Researcher: The target patch has a single aromatic side chain, a phenylalanine in a helix, ringed by strands and loops rich in acids. The target is eukaryotic translation initiation factor 5A, and the binder is a 70-residue helical minibinder.
Target sequence: MSDEEHQFESKADAGASKTFPQQAGTIRKNGYIVIKNRPCKVVEVSTSKTGKHGHAKCNFVGIDIFNGKKLEDIVPSSHNSDVPHVTRTDYQLLDITEDGFVSLLTDNGDTKDDLRLPTDDALLKQLKDGFAEGKDLIVSVQCAMGEEQICGLKDIGPK
Starting binder sequence: NRVRRFFDRLREMALAILRAEQAAVEQFFARLGGEYREEAEEVLEDLRRIVVRPLRPINQQEREVLRALQ

Backbone model:
């Protein structure tokens, strides 16, 4: 009972601080922006004066950091856009379960067991092969707007 | 169910030991004013590796035992 309320409350707290406002004219390529309620990495910014009196507008092209889809938005340069808090956390890989999840060791000495194997074929192969070979692996997890995904892998090497 | 509970206790004991050792390391380096932050992180990483390595065969043993009981 309390685990579900604790998990919900924890995610709700993170969700309450999901984004922050930033003036559109200050958002640059390789920064982040929310487009259509999705966290996107900005890959292109252009400015135009298509409104009356030459008011500047920013045309953003972003890539959804989780599903890879391209999204676009046009925002007046002087207006605020939402910018997602994007974090990355590294964990040591404990296990890959038969149902396609991973078990990760947190910095606190707890386990995190709620993430699926990555869908990117190269990353999936690298993860499965490294684990089967007994390598000590660090898994990087990207988090934004209440969503998490394995986004990287590193071999710590033997000691 | 009894097999699973046995292995759960083993894992929890290992993690409890890790948490205690990490806390001791963090406290020790905190007294040094942060000057040895990189060394502290190396020690913490090594402690985590020490726990991860034995947990892998423990998890594999559990799977083998559970499969044998089917």
């Amino acid at each position: 009972m309390s685990d579900e309320e604790h998990q919900f409350e924890s995610k709700a707290d993170a969700g309450a601080s999901k984004t922050f406002p930033q003036q559109a004219g200050t958002i640059r390529k390789n920064g982040y922006i929310v487009i259509k309620n999705r966290p996107c990495k900005v890959v292109e910014v252009s400015t135009s004066k298509t409104g009356k009196h030459g008011h500047a507008k920013c045309n953003f092209v972003g890539i959804d950091i989780f599903n890879g889809k391209k999204l676009e938005d046009i925002v007046p340069s002087s207006h605020n856009s939402d910018v997602p808090h994007v974090t990355r956390t590294d964990y040591q890989l404990l296990d890959i379960t038969e149902d396609g999840f991973v078990s990760l060791l947190t910095d606190n000495g707890d386990t995190k067991d709620d993430l699926r194997l990555p869908t990117d074929d190269a990353l999936l192969k690298q993860l499965k092969d490294g684990f089967a070979e007994g390598k000590d692996l660090i898994v990087s997890v990207q988090c934004a707007m209440g969503e998490e995904q394995i986004c990287g892998l590193k071999d710590i090497g033997p000691k | 169910n009894r097999v699973r509970r046995f292995f759960d206790r083993l894992r929890e004991m290992a993690l409890a030991i890790l948490r205690a050792e990490q806390a001791a390391v963090e406290q020790f380096f905190a007294r040094l004013g942060g000057e040895y932050r990189e060394e502290a992180e190396e020690v913490l990483e090594d402690l985590r590796r020490i726990v991860v390595r034995p947990l892998r065969p423990i998890n594999q043993q559990e799977r083998e035992v559970l499969r044998a009981l089917q």
What meets that phenylalanine, F131, at the start?

Modeller: The binder's R56, in helix 2, packs against it and H-bonds through its side chain to the backbone of the target's L93 and K135. Nearby, R49 and R53 form salt bridges with D136, and R63 with D95. On helix 1, R19 pairs with D110, while L18 packs on L105. None of this is measured: the structures are computed, and each change in binding reflects how a prediction model scores that variant's interface. I'll call the best design so far the parent.

Researcher: Start with helix 2. Do E to L at position 45, D to Q at 46 and R to E at 48 together make a better binder?

Modeller: No, a far worse one is predicted. In the parent, E45 packs on the target's I156 and makes a backbone H-bond to Q92, D46 forms a salt bridge with K159, and R48 packs on L105. The model can't place the variant reliably, so its new contacts are unknown. Probably the altered charges hurt, since Q can't pair with K159 and E is a poor fit among acids, but the three mutations can't be separated. The parent stays.

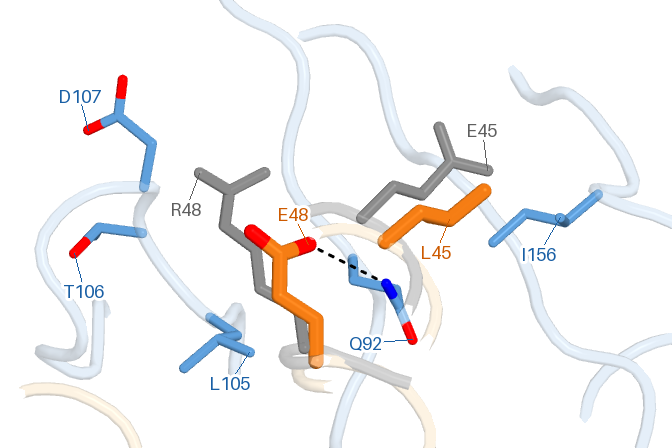
Close-up of R to E at position 48 and E to L at position 45, old side chains gray and new ones orange, with target residues including Q92, L105, D107 and I156 in blue. In every panel, a dashed line is a polar contact in that particular model; the text goes by what most predictions agree on, which may be fewer bonds.

Researcher: I need a binder at least as good as the parent. Does the variant with Q to M at position 22 and E to R at 26, both in helix 1, clear that bar?

Modeller: Yes, and it is predicted to surpass it. Q22 H-bonds to the backbone of the target's D107; M22 gives that up and packs on N108. E26 has no steady contact, whereas R26 H-bonds to D107's backbone, and the unchanged R48 now does too. A positive side chain near D107 plausibly helps, though the pair was only tried together. Both mutations carry forward into the new parent.

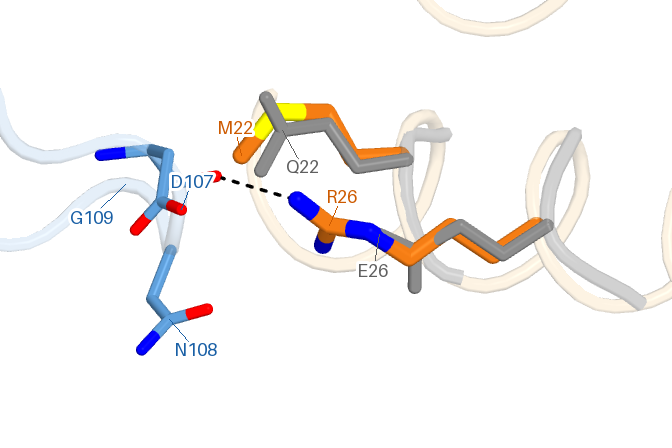
Close-up of Q to M at position 22 and E to R at position 26, with the target's D107, N108 and G109.

Researcher: Might R to E at position 49 with R to I at 63 be expected to bind the target more poorly?

Modeller: Yes, much poorer binding is expected. R49 has a salt bridge with the target's D136, packs on I156, and H-bonds to Q92 through its own backbone and to G157's backbone through its side chain. R63 pairs with D95 and packs on E98. No trustworthy placement emerges for the variant. The likely reason is charge: E would repel D136, and I can't pair with D95. The parent is unchanged.

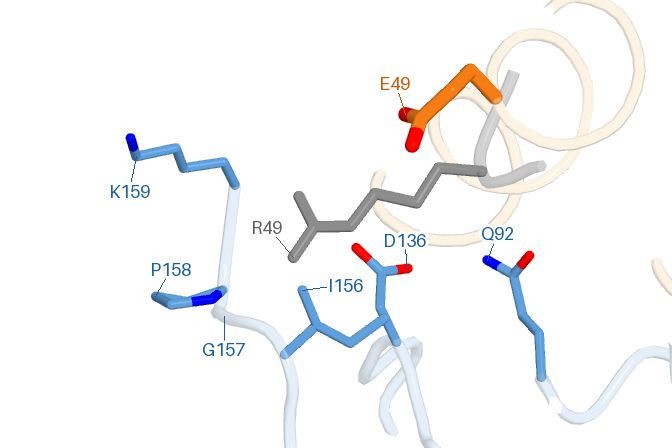
Close-up of R to E at position 49, with the target's Q92, D136, I156, G157, P158 and K159.

Researcher: Now the greasy contacts. Does L to F at position 18 with V to S at 52 make this binder a better binder?

Modeller: No, the prediction is far worse. L18 packs on the target's L105, and V52 packs on Q92, L94 and L105. The variant's pose is too uncertain to read. S is smaller and more polar than V, so it probably suits those leucines less, but F at 18 may share the blame. Neither mutation is kept.

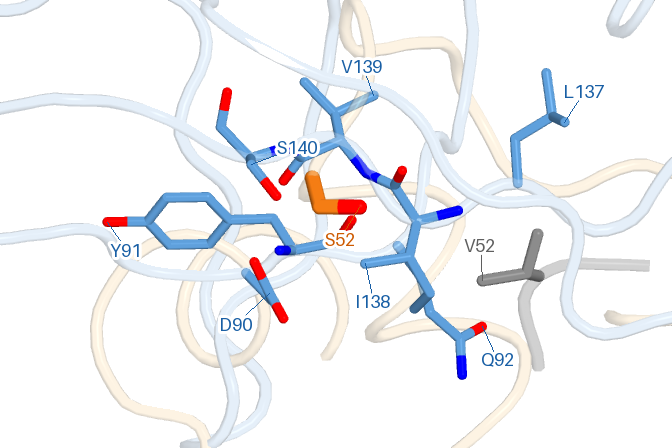
Close-up of V to S at position 52, laid onto the earlier design's pose, with target residues including Q92, L137 and V139.

Researcher: Does the variant with R to K at position 49 and R to N at 56 at least equal the parent?

Modeller: Yes, it is predicted to match it, without improving on it. K49 still packs on the target's D136 and I156 and H-bonds to I156's backbone, though R49's salt bridge and its H-bonds to Q92 and G157 go. N56 still packs on F131 but loses R56's H-bonds to L93 and K135. Elsewhere, R63 gains an H-bond to I96's backbone but no longer packs on E98, and E45 and V52 lose their contacts with Q92 and L105 respectively. Keeping a positive charge beside D136 may be what preserves binding. The parent stays as it was.

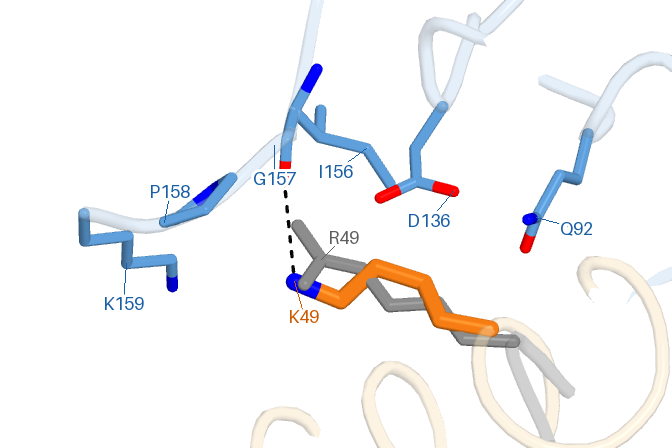
Close-up of R to K at position 49, with the target's Q92, D136, I156, G157, P158 and K159.

Researcher: At the end of helix 2, would R to E at position 63 plus R to G at 67 be expected to weaken binding?

Modeller: Yes, greatly. R63 pairs with the target's D95 and R67 with E98. In the variant, E63 sits close to E98, like charge against like, and G67 touches nothing steadily. E45, V52 and R56 also lose contacts, with Q92, L105 and L93. Swapping attraction for repulsion is the probable cause, with the two mutations' shares unknown. Neither is carried forward.

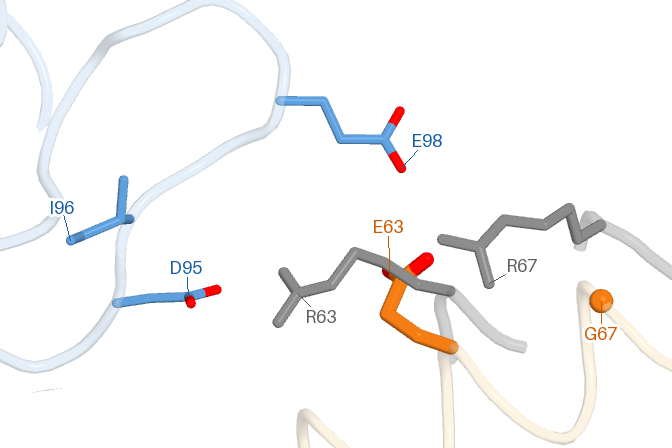
Close-up of R to E at position 63 and R to G at position 67, with the target's D95, I96 and E98.

Researcher: Is the binder better with L to Y at position 15, L to H at 18 and R to Y at 49?

Modeller: No, it is predicted to be far worse. L15 only brushes the target's L105, G109 and T111, L18 packs on L105, and R49 holds D136, I156, Q92 and G157. The variant has no dependable pose. Y has no positive charge to offer D136, a likely part of the loss, but three mutations are entangled here. The parent remains.

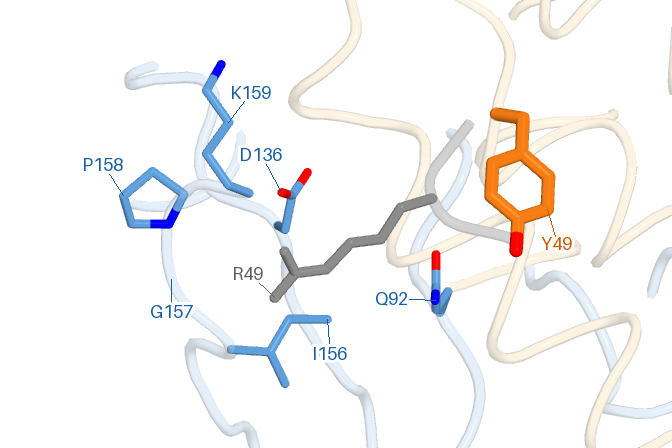
Close-up of R to Y at position 49, laid onto the earlier design's pose, with the target's Q92, D136, I156, G157, P158 and K159.

Researcher: Two helix 2 residues away from the target next: E to R at position 38 and I to G at 50. Does that variant hold the parent's level?

Modeller: No, it falls far short in the prediction. Neither E38 nor I50 has a steady contact with the target, so contacts don't explain the result, and the variant's pose is unreliable. One possibility is that G, lacking a side chain, weakens the binder's own structure. Both mutations are dropped.

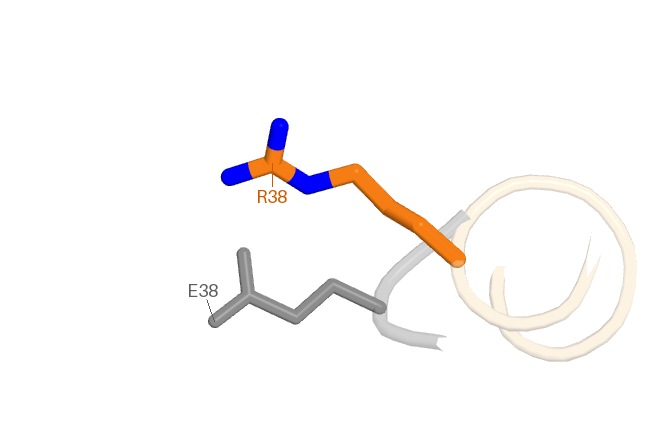
Close-up of E to R at position 38, laid onto the earlier design's pose, with no target residue close enough to be drawn.

Researcher: Might R to A at position 48 with R to M at 56 bind more poorly?

Modeller: Yes, far more poorly, by the model's estimate. R48 packs on the target's L105 and D107 and H-bonds to D107's backbone; R56 H-bonds to L93 and K135 and packs on F131. The new pose can't be trusted. A is too short and too nonpolar to replace R48, which may matter most, since N at 56 was tolerated alongside K at 49. The parent stands.

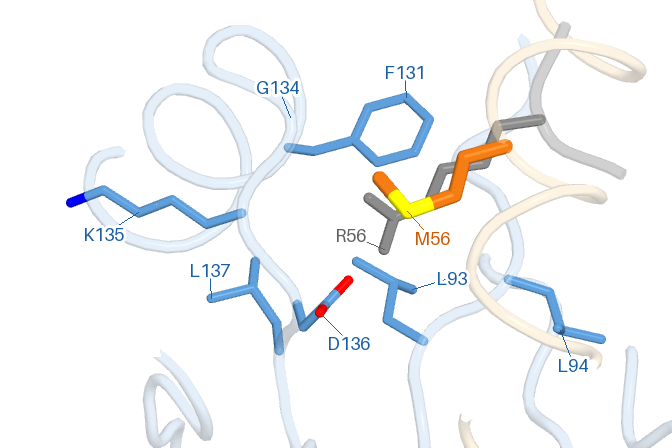
Close-up of R to M at position 56, with target residues including L93, F131, K135 and D136.

Researcher: Does R to F at position 26 together with R to L at 48 give a better binder?

Modeller: No, a much worse one is predicted. In the parent, both arginines H-bond to the backbone of the target's D107, and R48 also packs on L105. No clear pose replaces that. F and L have nonpolar side chains that can't form those H-bonds, which plausibly explains the drop, though not which mutation costs more. Both arginines stay.

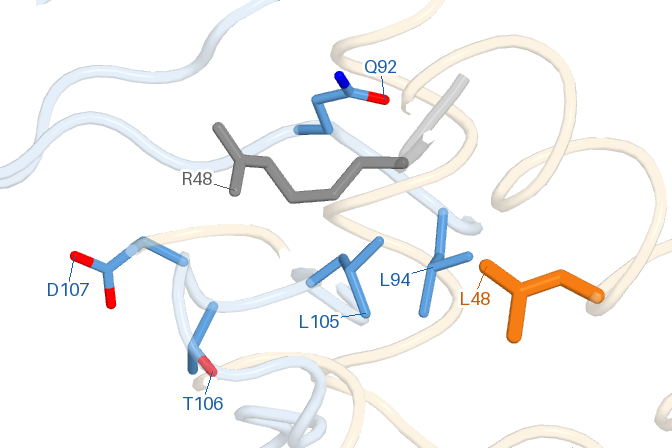
Close-up of R to L at position 48, laid onto the earlier design's pose, with the target's Q92, L94, L105, T106 and D107.

Researcher: Back to helix 1: is the variant with L to I at position 15 and L to F at 18 as good as the parent?

Modeller: No, it lands far below it in the prediction. L15 makes only light contact with the target's L105, G109 and T111, while L18 packs on L105. The variant can't be placed with confidence. Both replacements are still greasy, so polarity isn't the problem; the bulk of F may be, but I at 15 can't be cleared. The parent is kept.

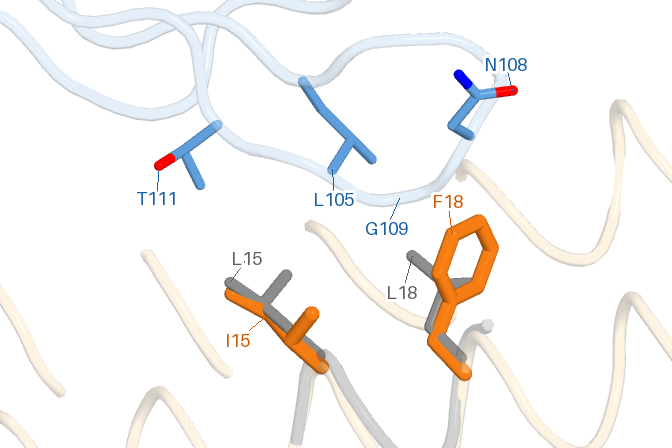
Close-up of L to F at position 18 and L to I at position 15, with the target's L105, N108, G109 and T111.

Researcher: Would R to H at position 19 and M to V at 22 be likely to cost binding?

Modeller: Yes, a large loss is expected. R19 pairs with the target's D110 and H-bonds to G109's backbone; H19 H-bonds to N108's backbone instead. M22 packs on N108, but V22 makes only slight contact there. L15, L18 and R26 gain contacts with T111, G109 and N108, evidently without compensating. Weaker positive charge opposite D110 is a reasonable explanation, with V22 a possible contributor. Neither mutation survives.

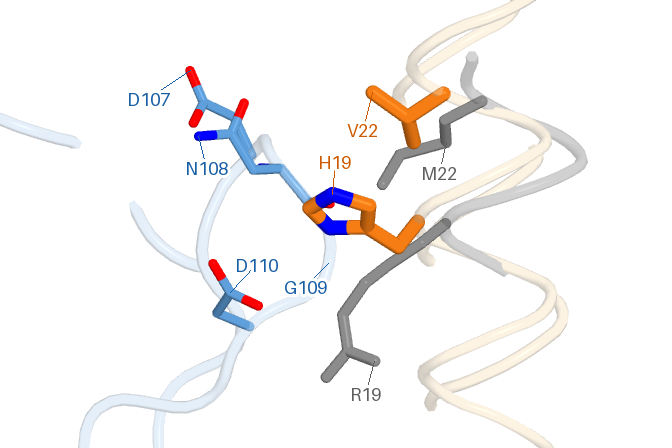
Close-up of R to H at position 19 and M to V at position 22, with the target's D107, N108, G109 and D110.

Researcher: Do L to M at position 15, R to N at 48 and R to S at 53 improve the binder?

Modeller: No, they make it far worse in the prediction. R48 contacts the target's L105 and D107, R53 forms a salt bridge with D136, and L15 touches its surroundings lightly. The variant's pose is unclear. Losing two positive charges at an acidic surface probably hurts, but the mutations can't be ranked. The parent is unchanged.

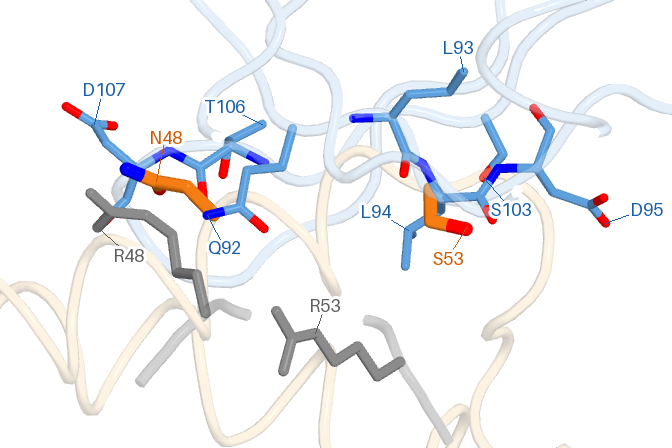
Close-up of R to N at position 48 and R to S at position 53, laid onto the earlier design's pose, with target residues including L94, D95 and D107.

Researcher: Consider E to K at position 35, P to I at 54 and N to Y at 59. Does this variant reach the parent's level?

Modeller: Yes, and it is predicted to exceed it. N59 H-bonds to and packs on the target's D95; Y59 trades the H-bond for packing on L94, D95 and S103. Positions 35 and 54 have no steady contact before or after. L15 now packs on T111, while E45 loses Q92 and I156, and V52 loses L105. Y's larger aromatic surface is the likeliest benefit, though the other two may contribute. All three join the parent.

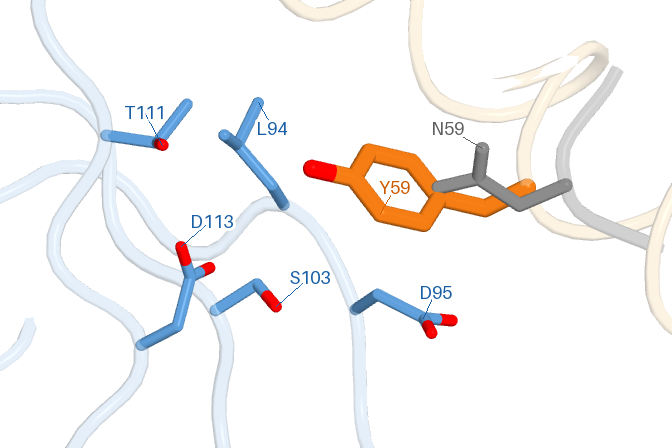
Close-up of N to Y at position 59, with the target's L94, D95, S103, T111 and D113.

Researcher: Might M to R at position 13, M to L at 22 and R to K at 63 make binding poorer?

Modeller: No; binding should be about the same. R13, like M13, has no steady contact. L22 packs on the target's N108 as M22 does. K63 keeps the salt bridge with D95 and adds an H-bond to I96's backbone, though it gives up packing on E98. L18 also gains G109. Similar chemistry at 22 and 63 fits the similar result. The parent is retained.

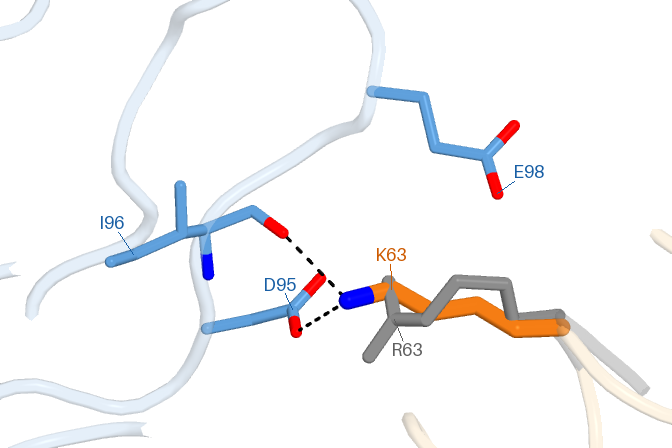
Close-up of R to K at position 63, with the target's D95, I96 and E98.

Researcher: And V to Y at position 52, Y to G at 59 and R to N at 67: a better binder?

Modeller: No, a far worse one is predicted. Y52 gains contacts, packing on the target's Q92, L93, L94 and D136 and H-bonding to L93's backbone. But G59 hardly touches D95, and N67 loses R67's salt bridge with E98. R26, R48 and R49 lose contacts with D107, L105 and D136, though L18 gains G109 and R56 gains D136. The missing side chain at 59 is a probable cause, not an isolated one. The parent stands.

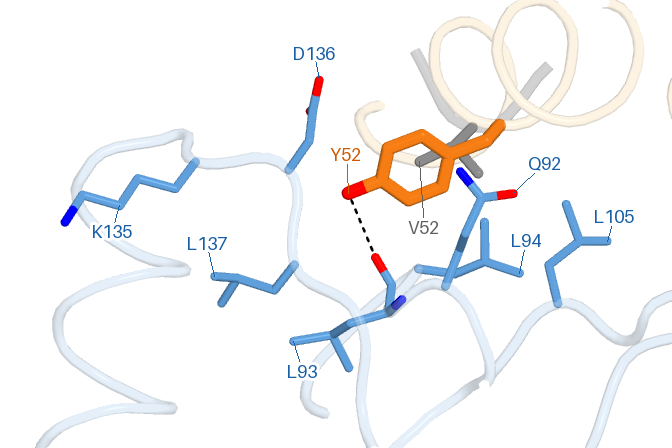
Close-up of V to Y at position 52, with target residues including Q92, L93, L94, K135 and D136.

Researcher: So which design is the overall best?

Modeller: The parent carrying M22, R26, K35, I54 and Y59, predicted to be far better than the start.
Final binder sequence: NRVRRFFDRLREMALAILRAEMAAVRQFFARLGGKYREEAEEVLEDLRRIVVRILRPIYQQEREVLRALQ

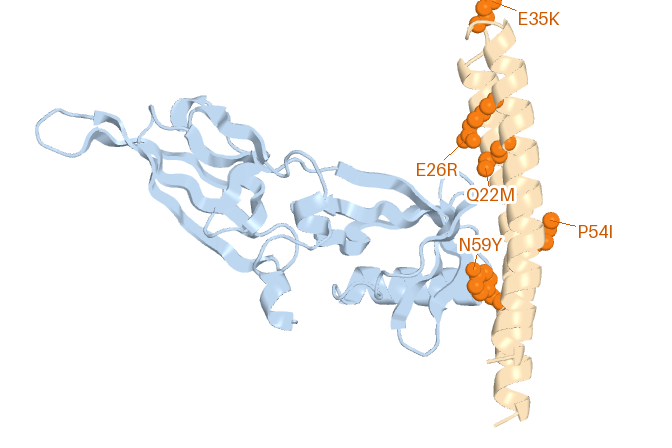
The whole final complex, target pale blue and binder pale orange, with the side chains that differ from the start as orange spheres.

Researcher: What, then, does this target want from a binder?

Modeller: Mostly positive charge facing its acids. The predictions favor R at 19 for D110, R at 49 and 53 for D136, R at 63 for D95, and R at 67 for E98. K looks acceptable at 63, and at 49 when paired with N56. R at 26 and 48 suits D107's backbone; every replacement tried at 48 came with a large predicted loss, always alongside other mutations.

Between the charges, it wants fitted greasy contacts: L at 18 for L105, V at 52 and L at 55 for L94, though 55 was never varied. L at 15 is the safest choice, M or L suits N108 from 22, and Y at 59 covers L94, D95 and S103. At 56, R reaches F131, L93 and K135, but N may serve.

Avoid acids at 48, 49 and 63, and be wary of G in helix 2: every variant containing it was predicted far worse, though never with G as the only change.